Sequence edits in a minibinder modelled against a lipoprotein

The target was a lipoprotein, possibly represented by a single domain.

Target sequence: MKRIISAAIFLILAGCQQATVYVYTENLDQSQLQSLEQALNKQSLPYEYTQLPVPREFADATLMLSSDKILTHETEQLAEIMQGLGYEVEIKYTTDANHFYNHGNIGFYLKAKNTTTNFTMPARVLTTGCVEDKYNDLVVTFSDKQAHFTLAGGSKVTLDWEYLYGHLVIYYKNYSQSYSHLTPEVSTPFGMKPSDTYRYTARVNSPSWLNCSFQIVYMD

Starting binder sequence: SLREKLDELAEEDESATGQVTVNLVKGKKTEPVEVNLDLLKTKKGTILVVDIPNFERGQRLSEENLEEALDFSRKHNVTLIIRQRKR

Predicted complex (target, then binder):
Amino acid sequence: MKRIISAAIFLILAGCQQATVYVYTENLDQSQLQSLEQALNKQSLPYEYTQLPVPREFADATLMLSSDKILTHETEQLAEIMQGLGYEVEIKYTTDANHFYNHGNIGFYLKAKNTTTNFTMPARVLTTGCVEDKYNDLVVTFSDKQAHFTLAGGSKVTLDWEYLYGHLVIYYKNYSQSYSHLTPEVSTPFGMKPSDTYRYTARVNSPSWLNCSFQIVYMD
Amino acid sequence: SLREKLDELAEEDESATGQVTVNLVKGKKTEPVEVNLDLLKTKKGTILVVDIPNFERGQRLSEENLEEALDFSRKHNVTLIIRQRKR
């Protein structure tokens, strides 16, 4: 019994006047899901829940759409829903114009606010994988807005940092270094342990001690 | 202007930062605010972050400023992130 899957594609007639919202949730409790559904039902855009997880690198509240589609009214409505639920909103316009986003579809991504510290760096990490070995195993601490380096030889440097859209950015004078945020498991004498790892994305003409990964391993 | 500042940032081979004034709109009210522009240079491409502080519920970036940022994003193949911060 083989049937050819119908080629009758459901055609959306409205073009750009009716964006479809695809809703991704992670770790929301029943009360939060209820509040979200009530808010989504008050606005006019069609929406569908998905069973796909929110990417780990996304902030707690992210709207995603194509840079080729300007959906100002739609994004304003959706951002206001997220704000009303108590979120700071990030809006991502991608130039990787996939078939999905080129049709004006919008990704609506929410994580439970208190299950992640994506906007808060760990207080303390160690340098690893540095281009120059002498800068490995140095301590970097993060306060609300500043990263504090104790360099080889004891010199101390304080730099501004930001965490945005799955990346750490550290500023030095007139340039910045970016770091991808990863959550690999790390082998230890006590077995595999979770980590937060911030790997620099490119070797830049910056102090070589910024060309390091940063890591904290979460032991028992 | 936003366009002029973005063109300046695009001339850098490395990550760069800048500040510029943009207009936020809420209903009929328009408010000029200073925002940060962060241009990240990564193997996956260049990312522009527009960081808007003290964002009030119901505000949006003006259509003119949004179009300027989107033009830059399309011209330079740059992912655009608009961050609406409460603080």

All structures and effects on binding described here were computed, and none was measured experimentally.

Design 1 introduced D38F+Q84F+R87Y into the starting binder, and computed binding went up. D38 had made no stable contact, whereas F38 packed against target V169 and S176. On the binder's fourth strand, F84 kept the backbone pairing with target V89 and traded a hydrogen bond to target Q83 for packing against V89 and I91. Y87, like R87, only grazed the target. The pose shifted, and binder E14 and S15 reached target R199 and H167, respectively. Added nonpolar contact plausibly helped, although no edit was isolated. This design became the reference.

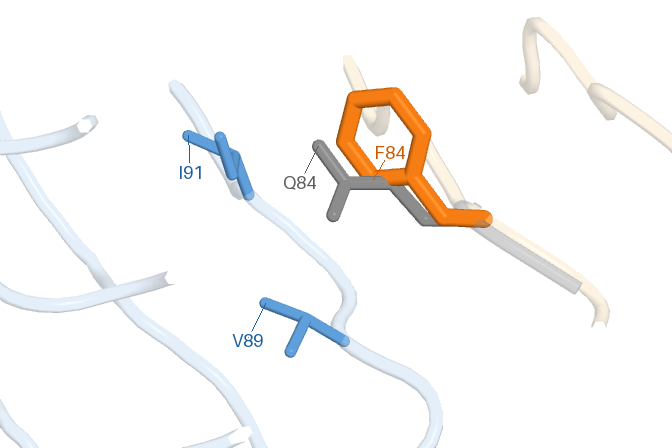
Q84F beside target V89 and I91, with the old binder laid onto the new pose, the old side chain gray, the new one orange and target residues blue. These views use one predicted model apiece and draw its polar contacts as dashes; some don't hold up in repeat predictions, and the text doesn't count them.

Design 2 carried R85F alone, and computed binding went down sharply. This loop residue had packed against target Y171, but the phenylalanine lay against E88 instead. The binder also lost its contacts from E14 to R199 and from S15 to H167. An aromatic ring probably suited this acidic neighborhood less well than a flexible, positive side chain.

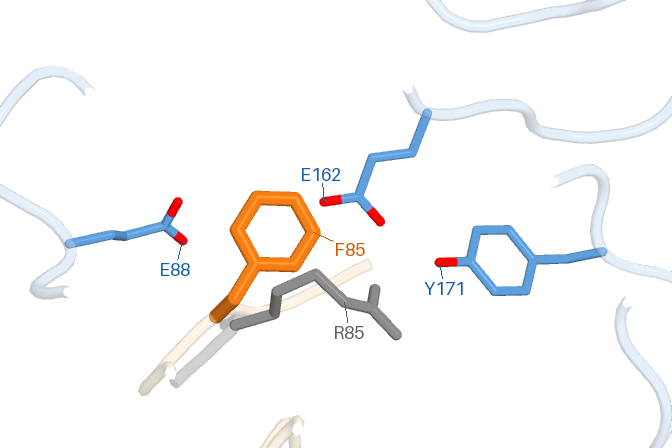
R85F with target E88, E162 and Y171.

With E14Q+F38Y+I81V in design 3, predicted binding fell far below the reference. Neutral Q14 lost the salt bridge to target R199, and Y38 left V169 and S176, scarcely reaching E162. The shorter V81, on the fourth strand, kept target K92 and Y165 but lost E90. The pose shifted as well. Every edit removed contact, so the decline could not be assigned to one.

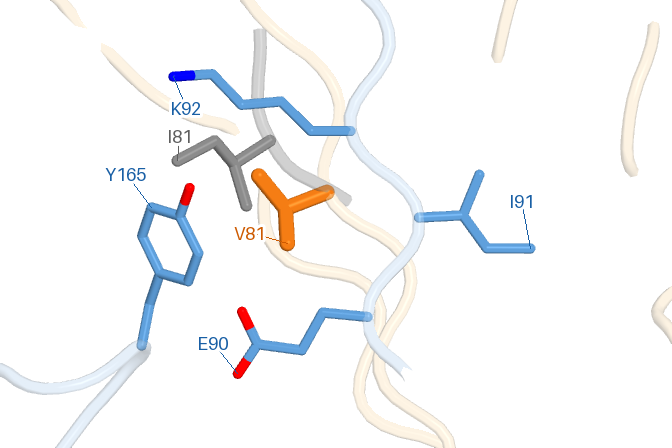
I81V with target E90, I91, K92 and Y165.

Design 4 combined T17N+K43P+R57E, and computed binding stayed about level. On the first strand, N17 retained the threonine's hydrogen bonds to target S178 and T201 and added one to the S176 backbone. Position 43 had no stable contact in either form. The charge reversal at loop position 57 removed a salt bridge to target E80 but preserved packing on Q83. That bridge was either dispensable or offset by other changes. The edits were not retained.

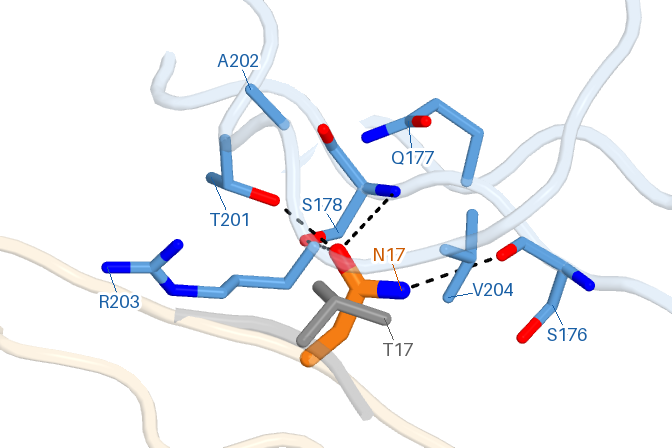
T17N with target S176, Q177, S178, T201, A202, R203 and V204.

In design 5, S15Q+N77L+L80D sent computed binding down steeply. The complex could not be modelled with confidence, leaving the new contacts unknown. In the reference, binder S15 and N77 had hydrogen-bonded to target H167 and T95, respectively, and L80 had both paired with the Y93 backbone and packed against that residue. Leucine has no side-chain group to replace the bond from N77, and aspartate probably fitted poorly at a nonpolar strand position.

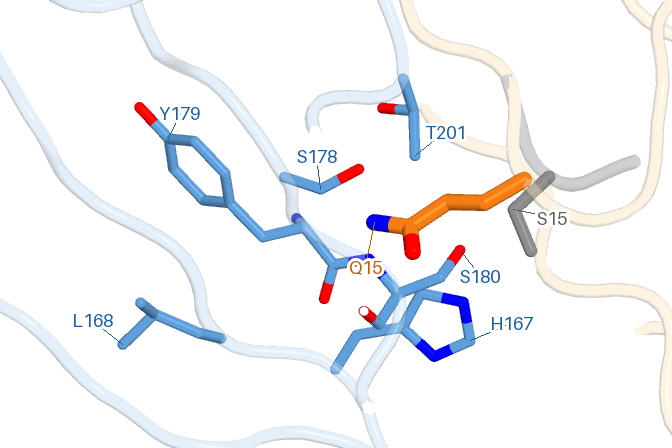
S15Q, with the variant laid onto the earlier design's pose, near target H167, L168, S178, Y179, S180 and T201.

Design 6 contained S15Q+R57P+L80M, and predicted binding went down. The longer Q15 left target H167 for S178 and T201, while binder T17 lost its own bond to T201, suggesting competition for that partner. P57 lost the E80 salt bridge and most contact with Q83. M80 preserved the leucine's interactions with Y93. The milder decline than in design 5 was consistent with position 80 preferring a nonpolar residue, although other edits also differed.

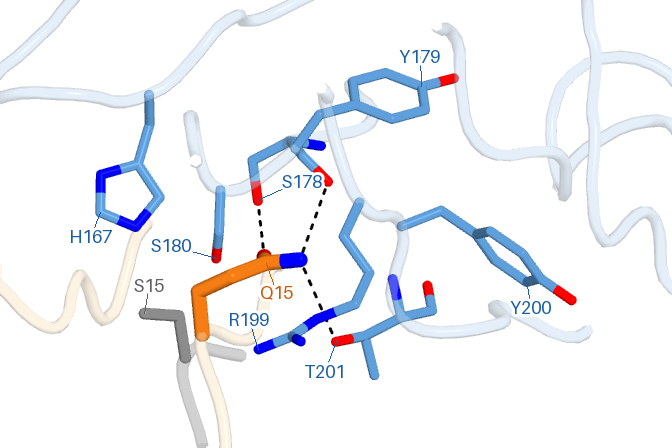
S15Q with target H167, S178, Y179, S180, R199, Y200 and T201.

Design 7, E67R+L70I+N77D, left computed binding essentially unchanged. On the binder's second helix, R67 packed against target I70, which the glutamate had only brushed. The isoleucine at binder position 70 covered the same target residues as the leucine, namely S67, I70 and Y93. D77 kept the hydrogen bond to target T95. The similar shapes at positions 70 and 77 probably preserved the fit, and design 1 remained the reference.

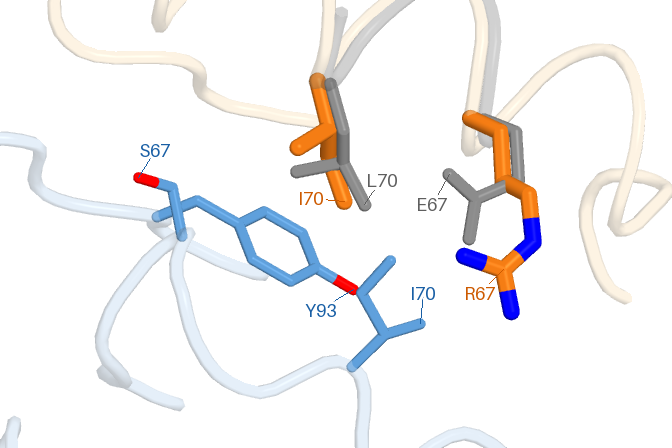
L70I and E67R with target S67, I70 and Y93.

Design 8 made the single edit F84->R, and computed binding went up. The arginine kept the backbone pairing and packing with target V89 and gave up I91. It added a salt bridge to E76 and a hydrogen bond to Q83, both on a target helix. Binder R60 lost its own bridge to E76, and binder F55 and I82 lost some packing. A long side chain with a charged tip evidently could serve both the nonpolar strand surface and the polar helix. This design became the new reference.

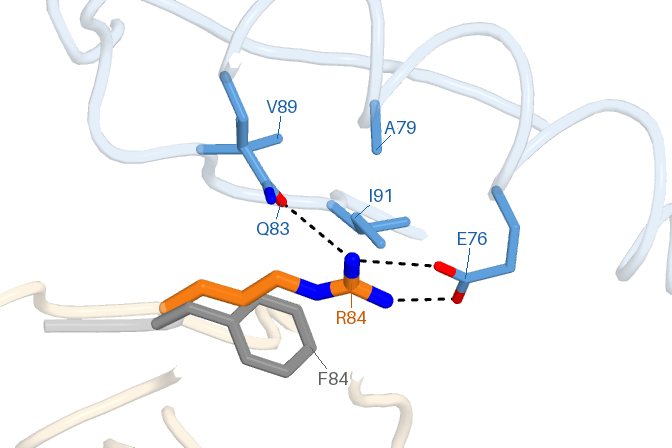
F84R with target E76, A79, Q83, V89 and I91.

The edit T42->A in design 9 had no appreciable effect on predicted binding. Both residues packed against target Y165 from a binder loop, suggesting that this contact did not need the threonine hydroxyl. The reference kept T42.

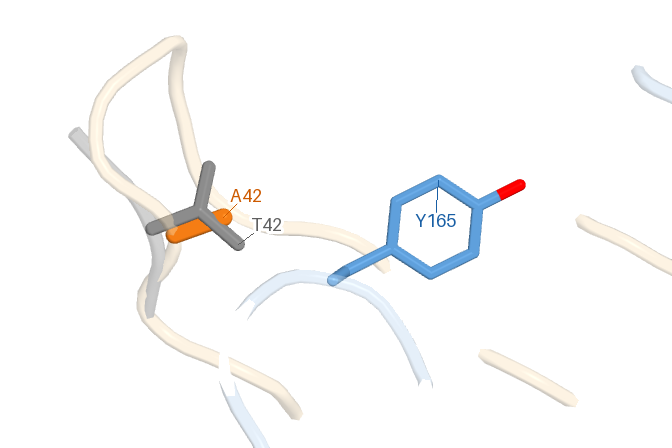
T42A with target Y165.

Design 10 introduced S15K+L40R+L66V, and computed binding dropped markedly. On the second strand, L40 had packed against target Y165 and H167, whereas R40 only skimmed Y165. The shorter V66, on the second helix, no longer reached target Y93. K15 made new contacts with target G166, H181 and L182, but binder E14 lost its bridge to R199 as E12 gained one. The added contacts apparently did not compensate for the lost leucine packing and the rearranged loop.

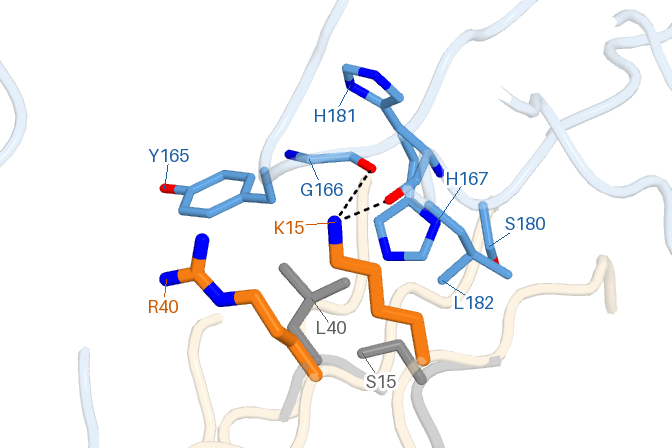
S15K and L40R, with the old binder laid onto the new pose, near target Y165, G166, H167, S180, H181 and L182.

For design 11, T17N+Q19R+N36F, computed binding was comparable to the reference. N17 extended its hydrogen bonding to target S176, Q177 and A202, while R19 kept the glutamine's contacts with N174 and Y175. On the second strand, F36 exchanged a hydrogen bond to target S176 for packing against Y171, N174, Y175 and S176. The contacts did not explain why this richer interface brought no gain, and the edits were dropped.

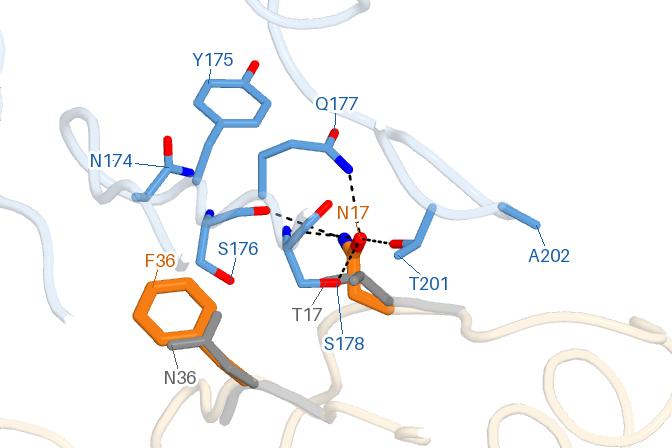
T17N and N36F with target N174, Y175, S176, Q177, S178, T201 and A202.

Design 12 isolated T17->N, and predicted binding again held steady. The asparagine retained bonds to target S178 and T201, added bonds to the S176 and S178 backbone, and packed against Q177, S178 and V204. Either small polar residue seemed adequate here, perhaps because the extra bonds merely replaced bonds to water. T17 was kept.

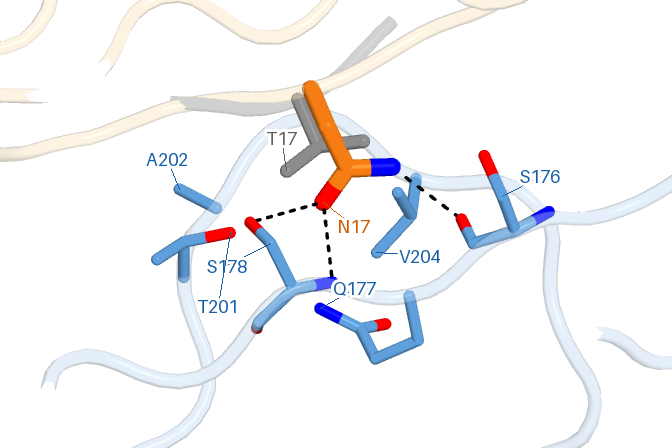
T17N with target S176, Q177, S178, T201, A202 and V204.

Design 13 carried A16I+R60N+R84N, and computed binding went down. On the first strand, I16 gained packing on target A202, but neighboring T17 lost its bonds to S178 and T201. N60 still packed against target E76, as the arginine had. The short, neutral N84 lost the E76 salt bridge, the Q83 hydrogen bond and the backbone pairing with V89. This agreed with the value of arginine in design 8, although the disturbance at T17 may also have contributed.

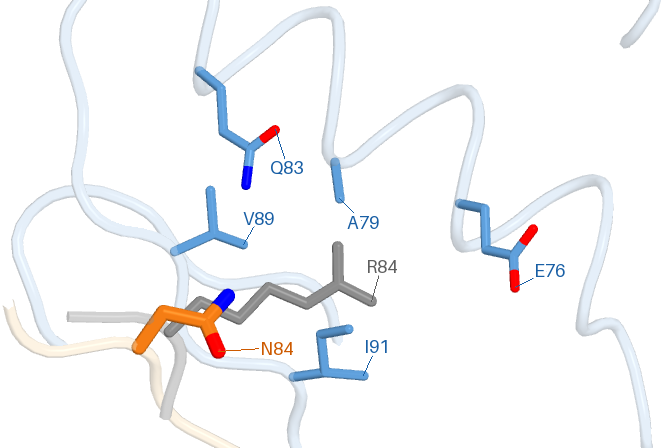
R84N with target E76, A79, Q83, V89 and I91.

With V78S+I82V+R85K in design 14, computed binding showed little change. Position 78 stayed at the margin of target T95, and V82 kept the backbone pairing with target I91, which did not directly involve its side chain. K85 replaced packing on target Y171 with a salt bridge to E162. Set against the phenylalanine in design 2, this suggested a preference for a flexible, basic residue at 85. The reference was unchanged.

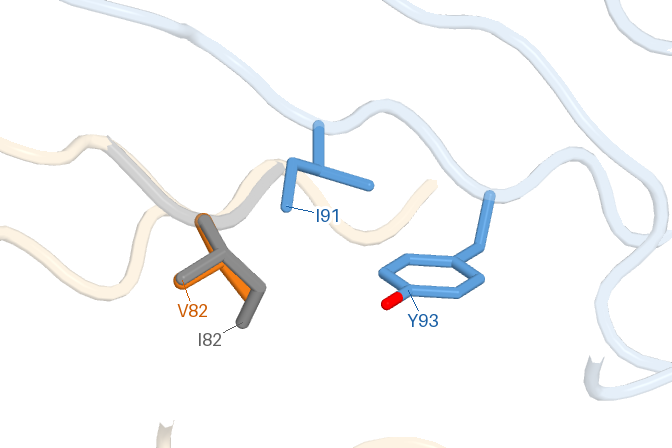
I82V with target I91 and Y93.

Design 15 tested Q19->R alone, and predicted binding remained about the same. This first-strand residue lost its hydrogen bond to the target N174 backbone but still packed against Y175, so that bond appeared to contribute little. The edit was not adopted.

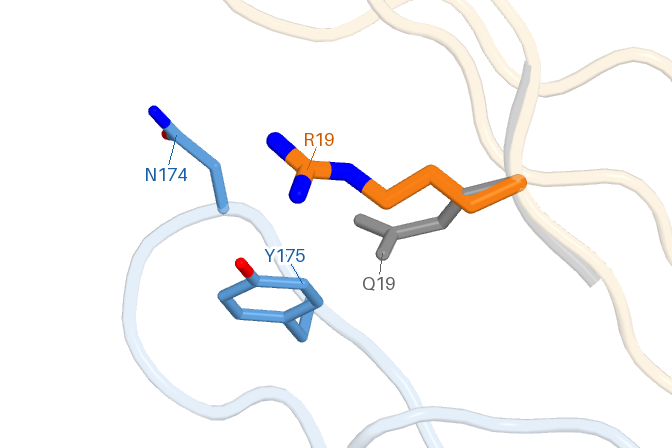
Q19R with target N174 and Y175.

Design 8 was the best overall. It carried D38F+Q84R+R87Y relative to the start, with higher computed binding and a confidently modelled interface.

Final binder sequence: SLREKLDELAEEDESATGQVTVNLVKGKKTEPVEVNLFLLKTKKGTILVVDIPNFERGQRLSEENLEEALDFSRKHNVTLIIRRRKY

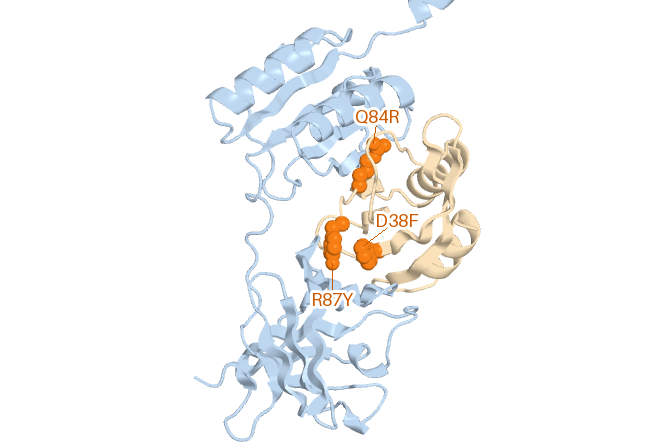
The final complex, with the target pale blue, the binder pale orange and side chains differing from the start as orange spheres.

The predictions favored a binder that paired its backbone at positions 80, 82 and 84 with target Y93, I91 and V89. The clearest side-chain preferences were arginine at 84, reaching target E76 and Q83, and a basic residue rather than phenylalanine at 85. Evidence from combined edits also favored nonpolar packing: F38 on target V169, L40 on Y165 and H167, I81 near E90, K92 and Y165, and L66, L70 and L80 around Y93. The preferred polar contacts came from an acidic residue at 14 facing target R199, a small serine at 15 facing H167, and threonine or asparagine at 17 facing S178 and T201.

The predictions disfavored designs that put charge at 40 or 80, enlarged 15, or shortened 66, 81 or 84, although none of these changes was tested alone. Positions 17, 19 and 42 tolerated the substitutions tried, and extra contacts did not by themselves raise computed binding.